User: My target is a YbhB/YbcL family Raf kinase inhibitor-like protein: MSFELKSSAFGEGQNIPKKYSCEGSDSSPDFSWGQPPAGTQEFVLIADDPDAPAGTWVHWVLYGIPGERRSLPEGISKGDQVSDGGVQGKNSFGFNGYGGPCPPHGKPHRYFFKLYALSKHLQATSPGMSKEQLLAAIQGAVLGETQLMGTFAR

The starting minibinder is: MVFYAKLLKIFKEANMVLLKVNFKGLSKEKRKEIIEKRLVSDEYEIEPYGNNGDYVFYLISFKKKKDEEEMKKIAEKVAKDMVKVLEEELKKQ

Predicted starting complex, target first:
Amino acid sequence: MSFELKSSAFGEGQNIPKKYSCEGSDSSPDFSWGQPPAGTQEFVLIADDPDAPAGTWVHWVLYGIPGERRSLPEGISKGDQVSDGGVQGKNSFGFNGYGGPCPPHGKPHRYFFKLYALSKHLQATSPGMSKEQLLAAIQGAVLGETQLMGTFAR
Amino acid sequence: MVFYAKLLKIFKEANMVLLKVNFKGLSKEKRKEIIEKRLVSDEYEIEPYGNNGDYVFYLISFKKKKDEEEMKKIAEKVAKDMVKVLEEELKKQ
């Protein structure tokens, strides 16, 4: 099984159900992936919307995911910590955790969930890192990446 | 509890601003009704653009190009008007 990000909630290019959006409970989707590159120590997940009217909008920043993990459960609580390992950073709404799709009415937006496999453990990092801070911290340590894109409109 | 509405960011190129609004004590349905019926303007549109359970983010899109100073002035007035309307609606409950 290759390093490929999947969800039971939606497939590549498919609609993200309302449950995972501001039109529902705003729960995070489940994710699973196959065997990462050899040497993987930790994972990072970043979700964003490049189609947002004000520019790329960051919906989820998640880091410190143990290298043994092959899945994330649905409904990870907003806040600093993930119960089975990992911490959450600051999204563009200004809080730690997942904020679901909530695009203005009109054309669908694309929501990219990108998983990065890292060659190292991130040094003792506190919750609340931004996407930009996290990408800078993992520079030179990325062994591979995979993504899943879903769409949402209201 | 005290309502507030605060200008978080101006997006000059998109001709938009983002507000953060505390709606404690009002339902999601009532918040939508208030915005759609009480905060109507020919100059801009207001749409919800996310939430975290404690507050709601609103995107204000101006219908005509505005410079940053104009957008800030209007957004601050909208924020004051939002708080006033929310306080009035809470007192009715």

How does it sit on the target?

Advisor: The structures and binding effects here are model predictions, so experiments could show something different. The binder lays its strands across a site made mostly of loops. Its Phe11, Ala14, Met16, Leu18 and Tyr49 cover the target's Pro53, Ala54 and Trp57, while its Asn52 and Phe57 meet the target's Phe95 and Phe93. Binder residues Lys28, Glu47 and Pro48 supply hydrogen bonds.

User: What does G50Y do in the third strand?

Advisor: Predicted affinity falls. Binder Gly50 only grazes the target's Phe93 and Cys102, and with tyrosine the binder cannot be reliably placed, perhaps for lack of room.

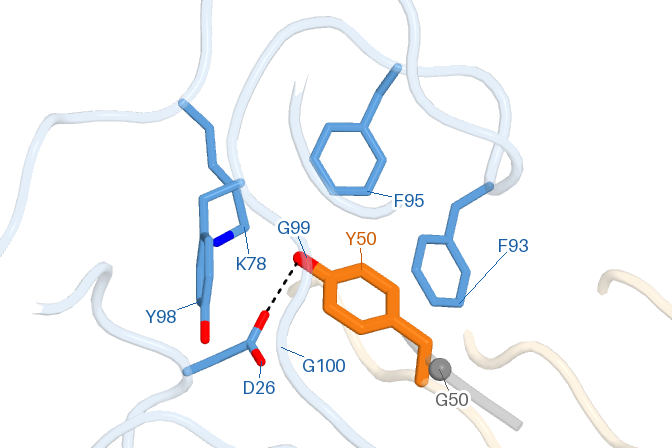
G50Y is shown with the old residue gray, the new orange and target residues blue, including Lys78, Phe93 and Phe95. These views use one predicted model apiece and draw its polar contacts as dashes; the text follows the consensus of the predictions, so the two can differ.

User: And Y49L, next door?

Advisor: It is predicted to be strongly deleterious. Binder Tyr49 rests against the target's Pro53, Trp57 and Pro104, whereas the leucine variant has no dependable binding mode.

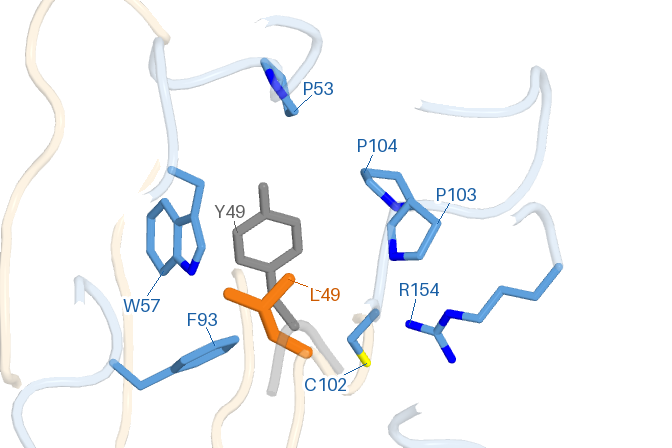
Y49L is shown with target Pro53, Trp57 and Pro104.

User: What about Y49I?

Advisor: This replacement is predicted to be neutral, so it is not kept. Of tyrosine's partners, isoleucine retains only target Trp57, which suggests the aromatic ring is dispensable.

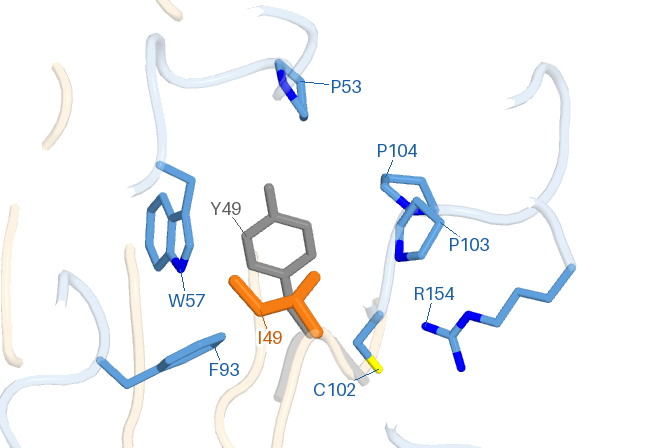
Y49I appears beside target Pro53, Trp57 and Pro104.

User: How does F11K fare in the first strand?

Advisor: Predicted affinity falls sharply. Binder Phe11 lies against the target's Ala54 and Trp57, and lysine leaves the complex uncertain. A charged group probably suits this nonpolar patch poorly.

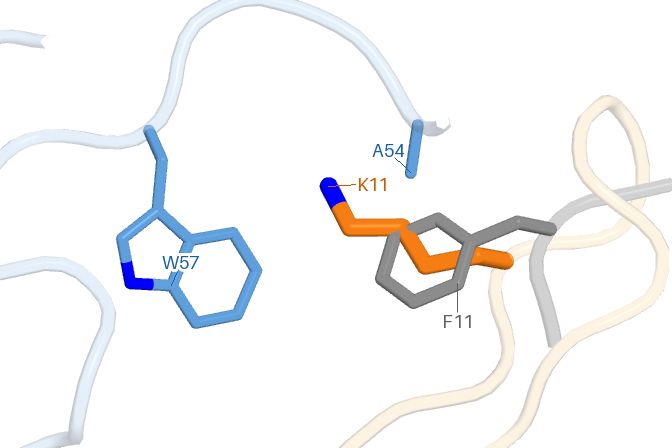
F11K is drawn with target Ala54 and Trp57.

User: And Y49V?

Advisor: It is predicted to be harmless, with no gain to keep. Valine gives up tyrosine's close contacts and just brushes the target's Trp57, Phe93 and Cys102. Contacts don't explain why leucine fares so much worse, but tyrosine, isoleucine and valine all favor strands more, so backbone preference may matter.

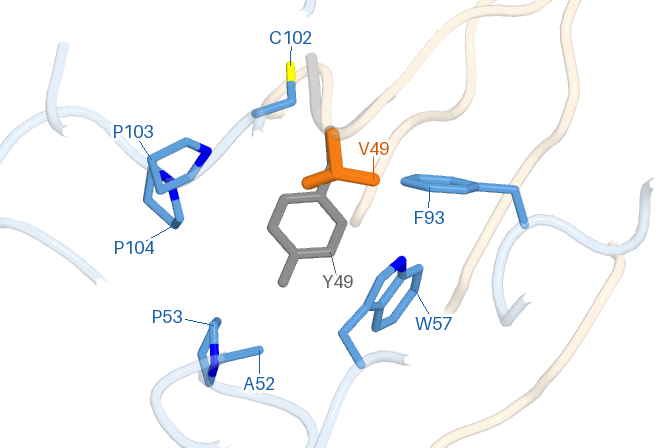
Y49V is shown near target Trp57, Phe93 and Cys102.

User: What happens with K28L, in the first helix?

Advisor: Predicted affinity hardly moves, and the parent sequence stays. Binder Lys28 hydrogen-bonds to the backbone of target Cys22, while leucine makes no lasting contact, so that bond seems to add little.

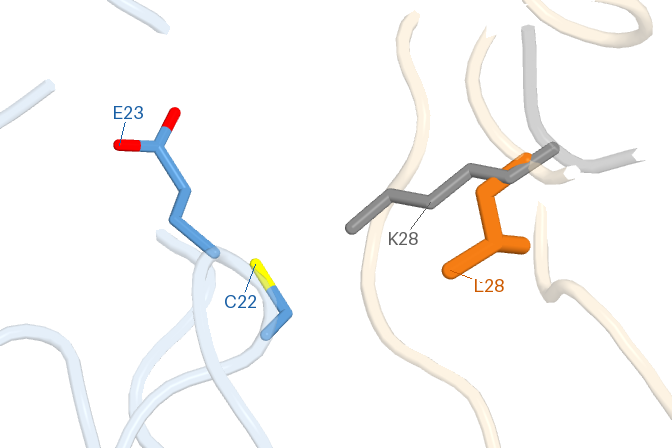
K28L appears with target Cys22 and Glu23.

User: What about M16W, in the second strand?

Advisor: This step is expected to hurt badly. Binder Met16 leans on target Pro53, and tryptophan yields no trustworthy placement. Its rigid rings may not fit where a flexible chain does.

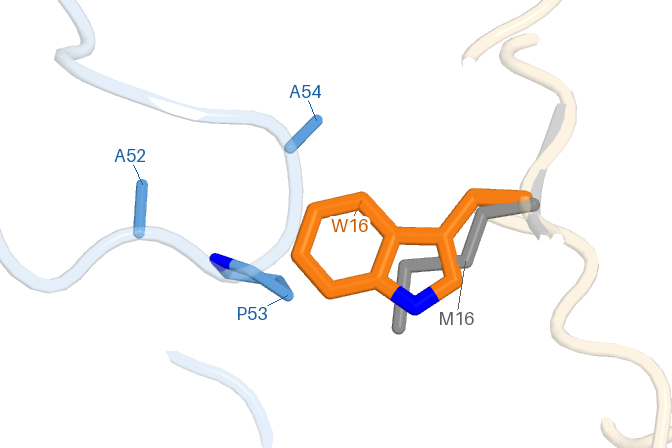
M16W is overlaid on the parent's pose, beside target Ala52, Pro53 and Ala54.

User: And its neighbor, N15P?

Advisor: That is computed to be very unfavorable. Binder Asn15 has no persistent target contact, yet proline puts the whole arrangement in doubt. Proline lacks an amide hydrogen and restricts the backbone, so it may distort the strand.

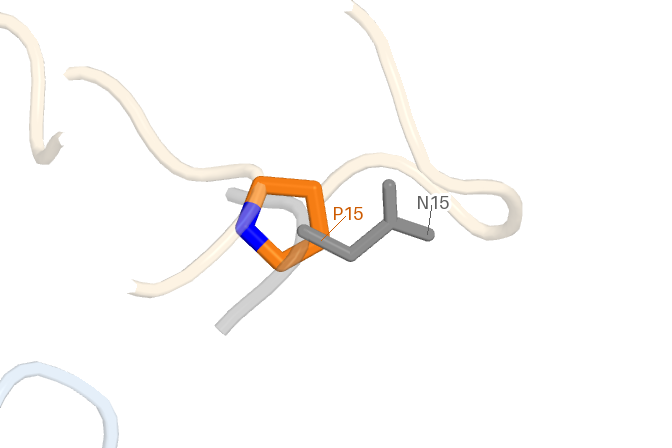
N15P is shown with no target residue near enough to draw.

User: What does E47L do in the third strand?

Advisor: It is predicted to be harmful. Binder Glu47 touches target Pro104 and hydrogen-bonds to both the backbone and side chain of target His105. Leucine's side chain cannot form such bonds, which may be why its docking is uncertain.

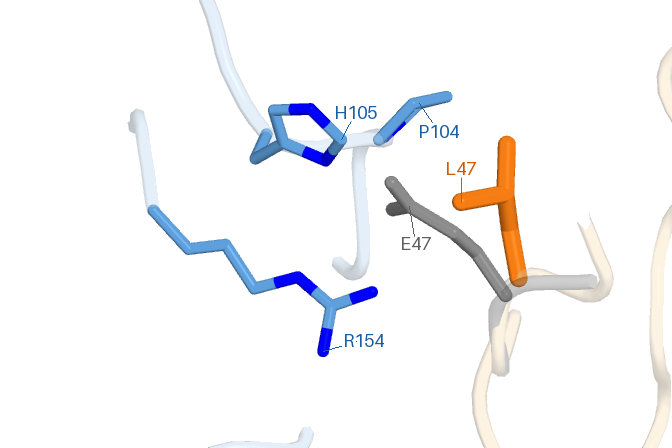
E47L is overlaid on the parent's pose, with target Pro104, His105 and Arg154.

User: How about A14W, in the loop between the first two strands?

Advisor: Predicted affinity falls steeply. Binder Ala14 nestles against target Ala54, and the tryptophan variant finds no convincing fit. The spot probably cannot take that much bulk.

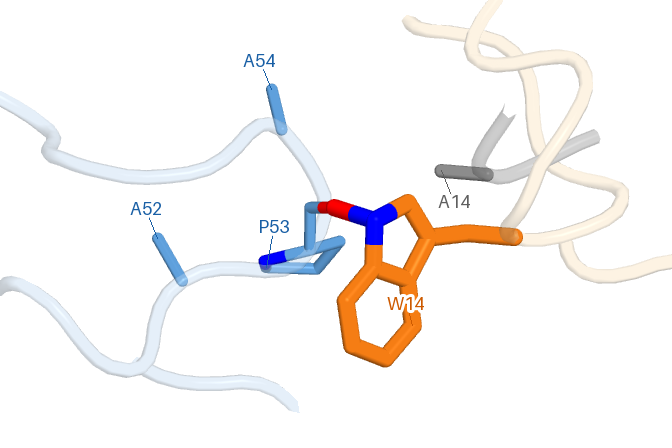
A14W is drawn beside target Ala52, Pro53 and Ala54.

User: And G50A?

Advisor: It is predicted to be highly deleterious. Glycine's light touch on target Phe93 and Cys102 gives way to an unreliable complex. Since alanine and tyrosine both do worse, the position may need glycine's tiny size or its backbone freedom.

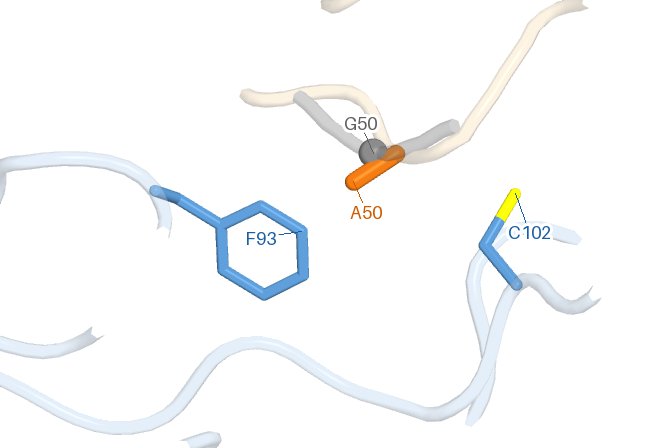
G50A appears with target Phe93 and Cys102.

User: What comes of P48L, in the same strand?

Advisor: Predicted affinity rises. Leucine keeps proline's backbone hydrogen bond to target Arg154 and adds contact with target Cys22 and Cys102. The extra nonpolar packing is a likely cause, and a more regular strand may contribute. P48L joins the parent sequence.

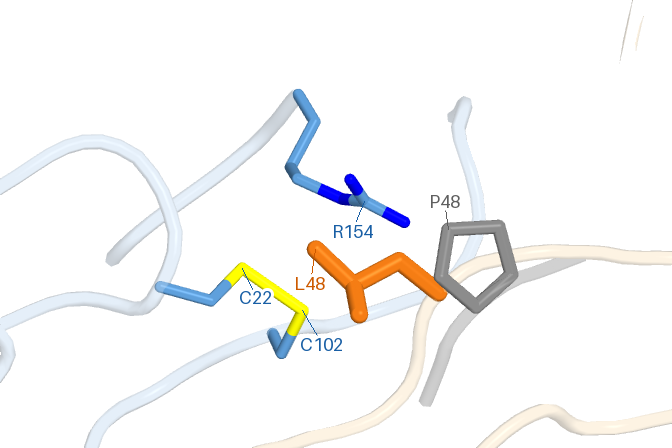
P48L is shown with target Cys22, Cys102 and Arg154.

User: What does K28F do on that background?

Advisor: It is predicted to be neutral and is left out. In this parent, binder Lys28 hydrogen-bonds to the backbone of target Gly24, whereas phenylalanine merely skims target Cys22. Elsewhere, binder Leu48 gains packing against target Arg154, and binder Tyr49 trades target Phe93 for Pro53, with no apparent net benefit.

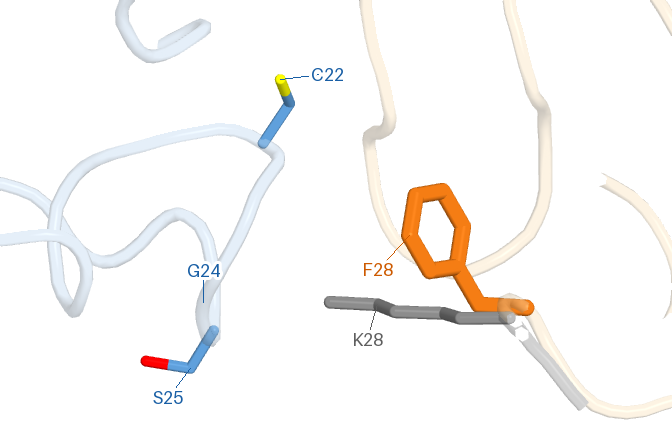
K28F is drawn near target Cys22, Gly24 and Ser25.

User: And S61M, in the fourth strand?

Advisor: This replacement is computed to be strongly favorable. Binder Ser61 makes no consistent contact, but methionine reaches target Pro104. Its longer, nonpolar chain plausibly covers ring surface that serine cannot. The parent sequence now carries P48L/S61M.

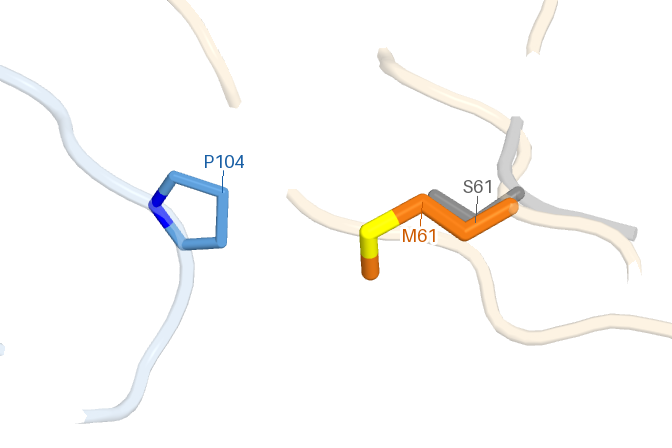
S61M appears beside target Pro104.

User: What about A14G?

Advisor: It is expected to hurt, so alanine stays. The contact with target Ala54 disappears, leaving only a faint touch on target Pro53. Taken with the tryptophan result, this suggests a methyl group is about the size that fits.

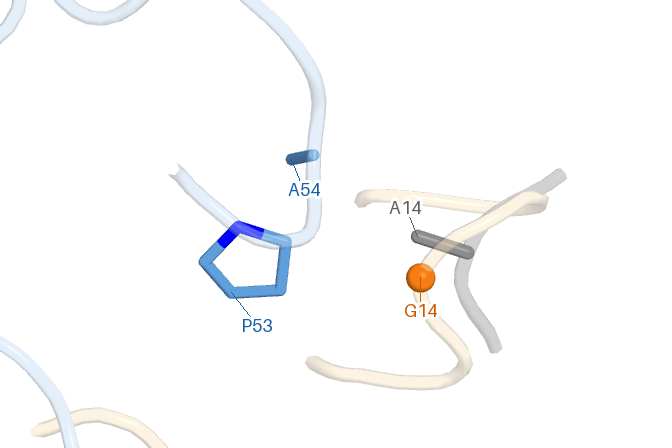
A14G is shown with target Pro53 and Ala54.

User: How does F57Y fare in the fourth strand?

Advisor: This step is predicted to be very harmful and is discarded. Binder Phe57 sits against the target's Phe93 and Phe95, and with tyrosine no clear binding mode emerges. Burying a hydroxyl among those rings may be costly.

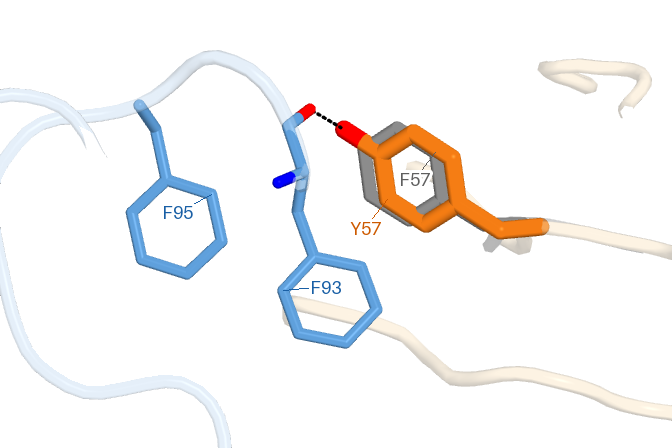
F57Y is drawn with target Phe93 and Phe95.

User: And V56G, beside it?

Advisor: It is predicted to be beneficial and enters the parent sequence. Neither valine nor glycine holds a contact with the target, so contacts don't explain the gain.

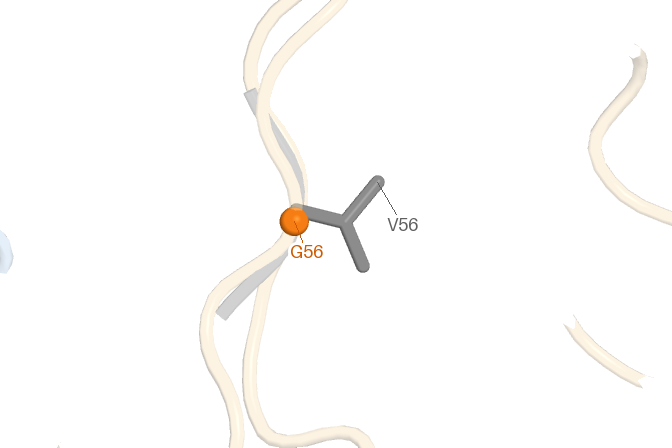
V56G is shown with no target residue close enough to include.

User: Which design comes out best overall?

Advisor: The P48L/S61M/V56G variant ranks far above the start in predicted binding, and its interface is modelled with confidence: MVFYAKLLKIFKEANMVLLKVNFKGLSKEKRKEIIEKRLVSDEYEIELYGNNGDYGFYLIMFKKKKDEEEMKKIAEKVAKDMVKVLEEELKKQ

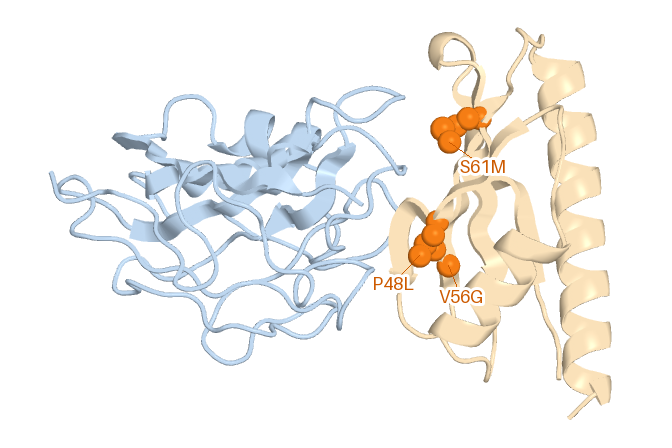
The whole complex shows the target in pale blue and the binder in pale orange, with P48L/S61M/V56G as orange spheres.

User: So what does this target want from a binder?

Advisor: The predictions favor a sheet of well-fitted nonpolar side chains. Binder Phe11 and Leu18 cover target Trp57, while binder Ala14 and Met16 offer a small group to target Ala54 and a flexible one to target Pro53. Binder Phe57 meets the target's Phe93 and Phe95, binder Leu48 its Cys22 and Cys102, and binder Met61 its Pro104. The polar residue to keep is binder Glu47, which hydrogen-bonds to target His105 and, in the best design, forms a salt bridge with target Arg154.

On the binder, the predictions also prefer glycine at 50 and 56, accept tyrosine, isoleucine or valine at 49, and show little preference at 28. They disfavor lysine at 11, tryptophan at 14 or 16, glycine at 14, proline at 15, leucine at 47 or 49, and an added hydroxyl at 57.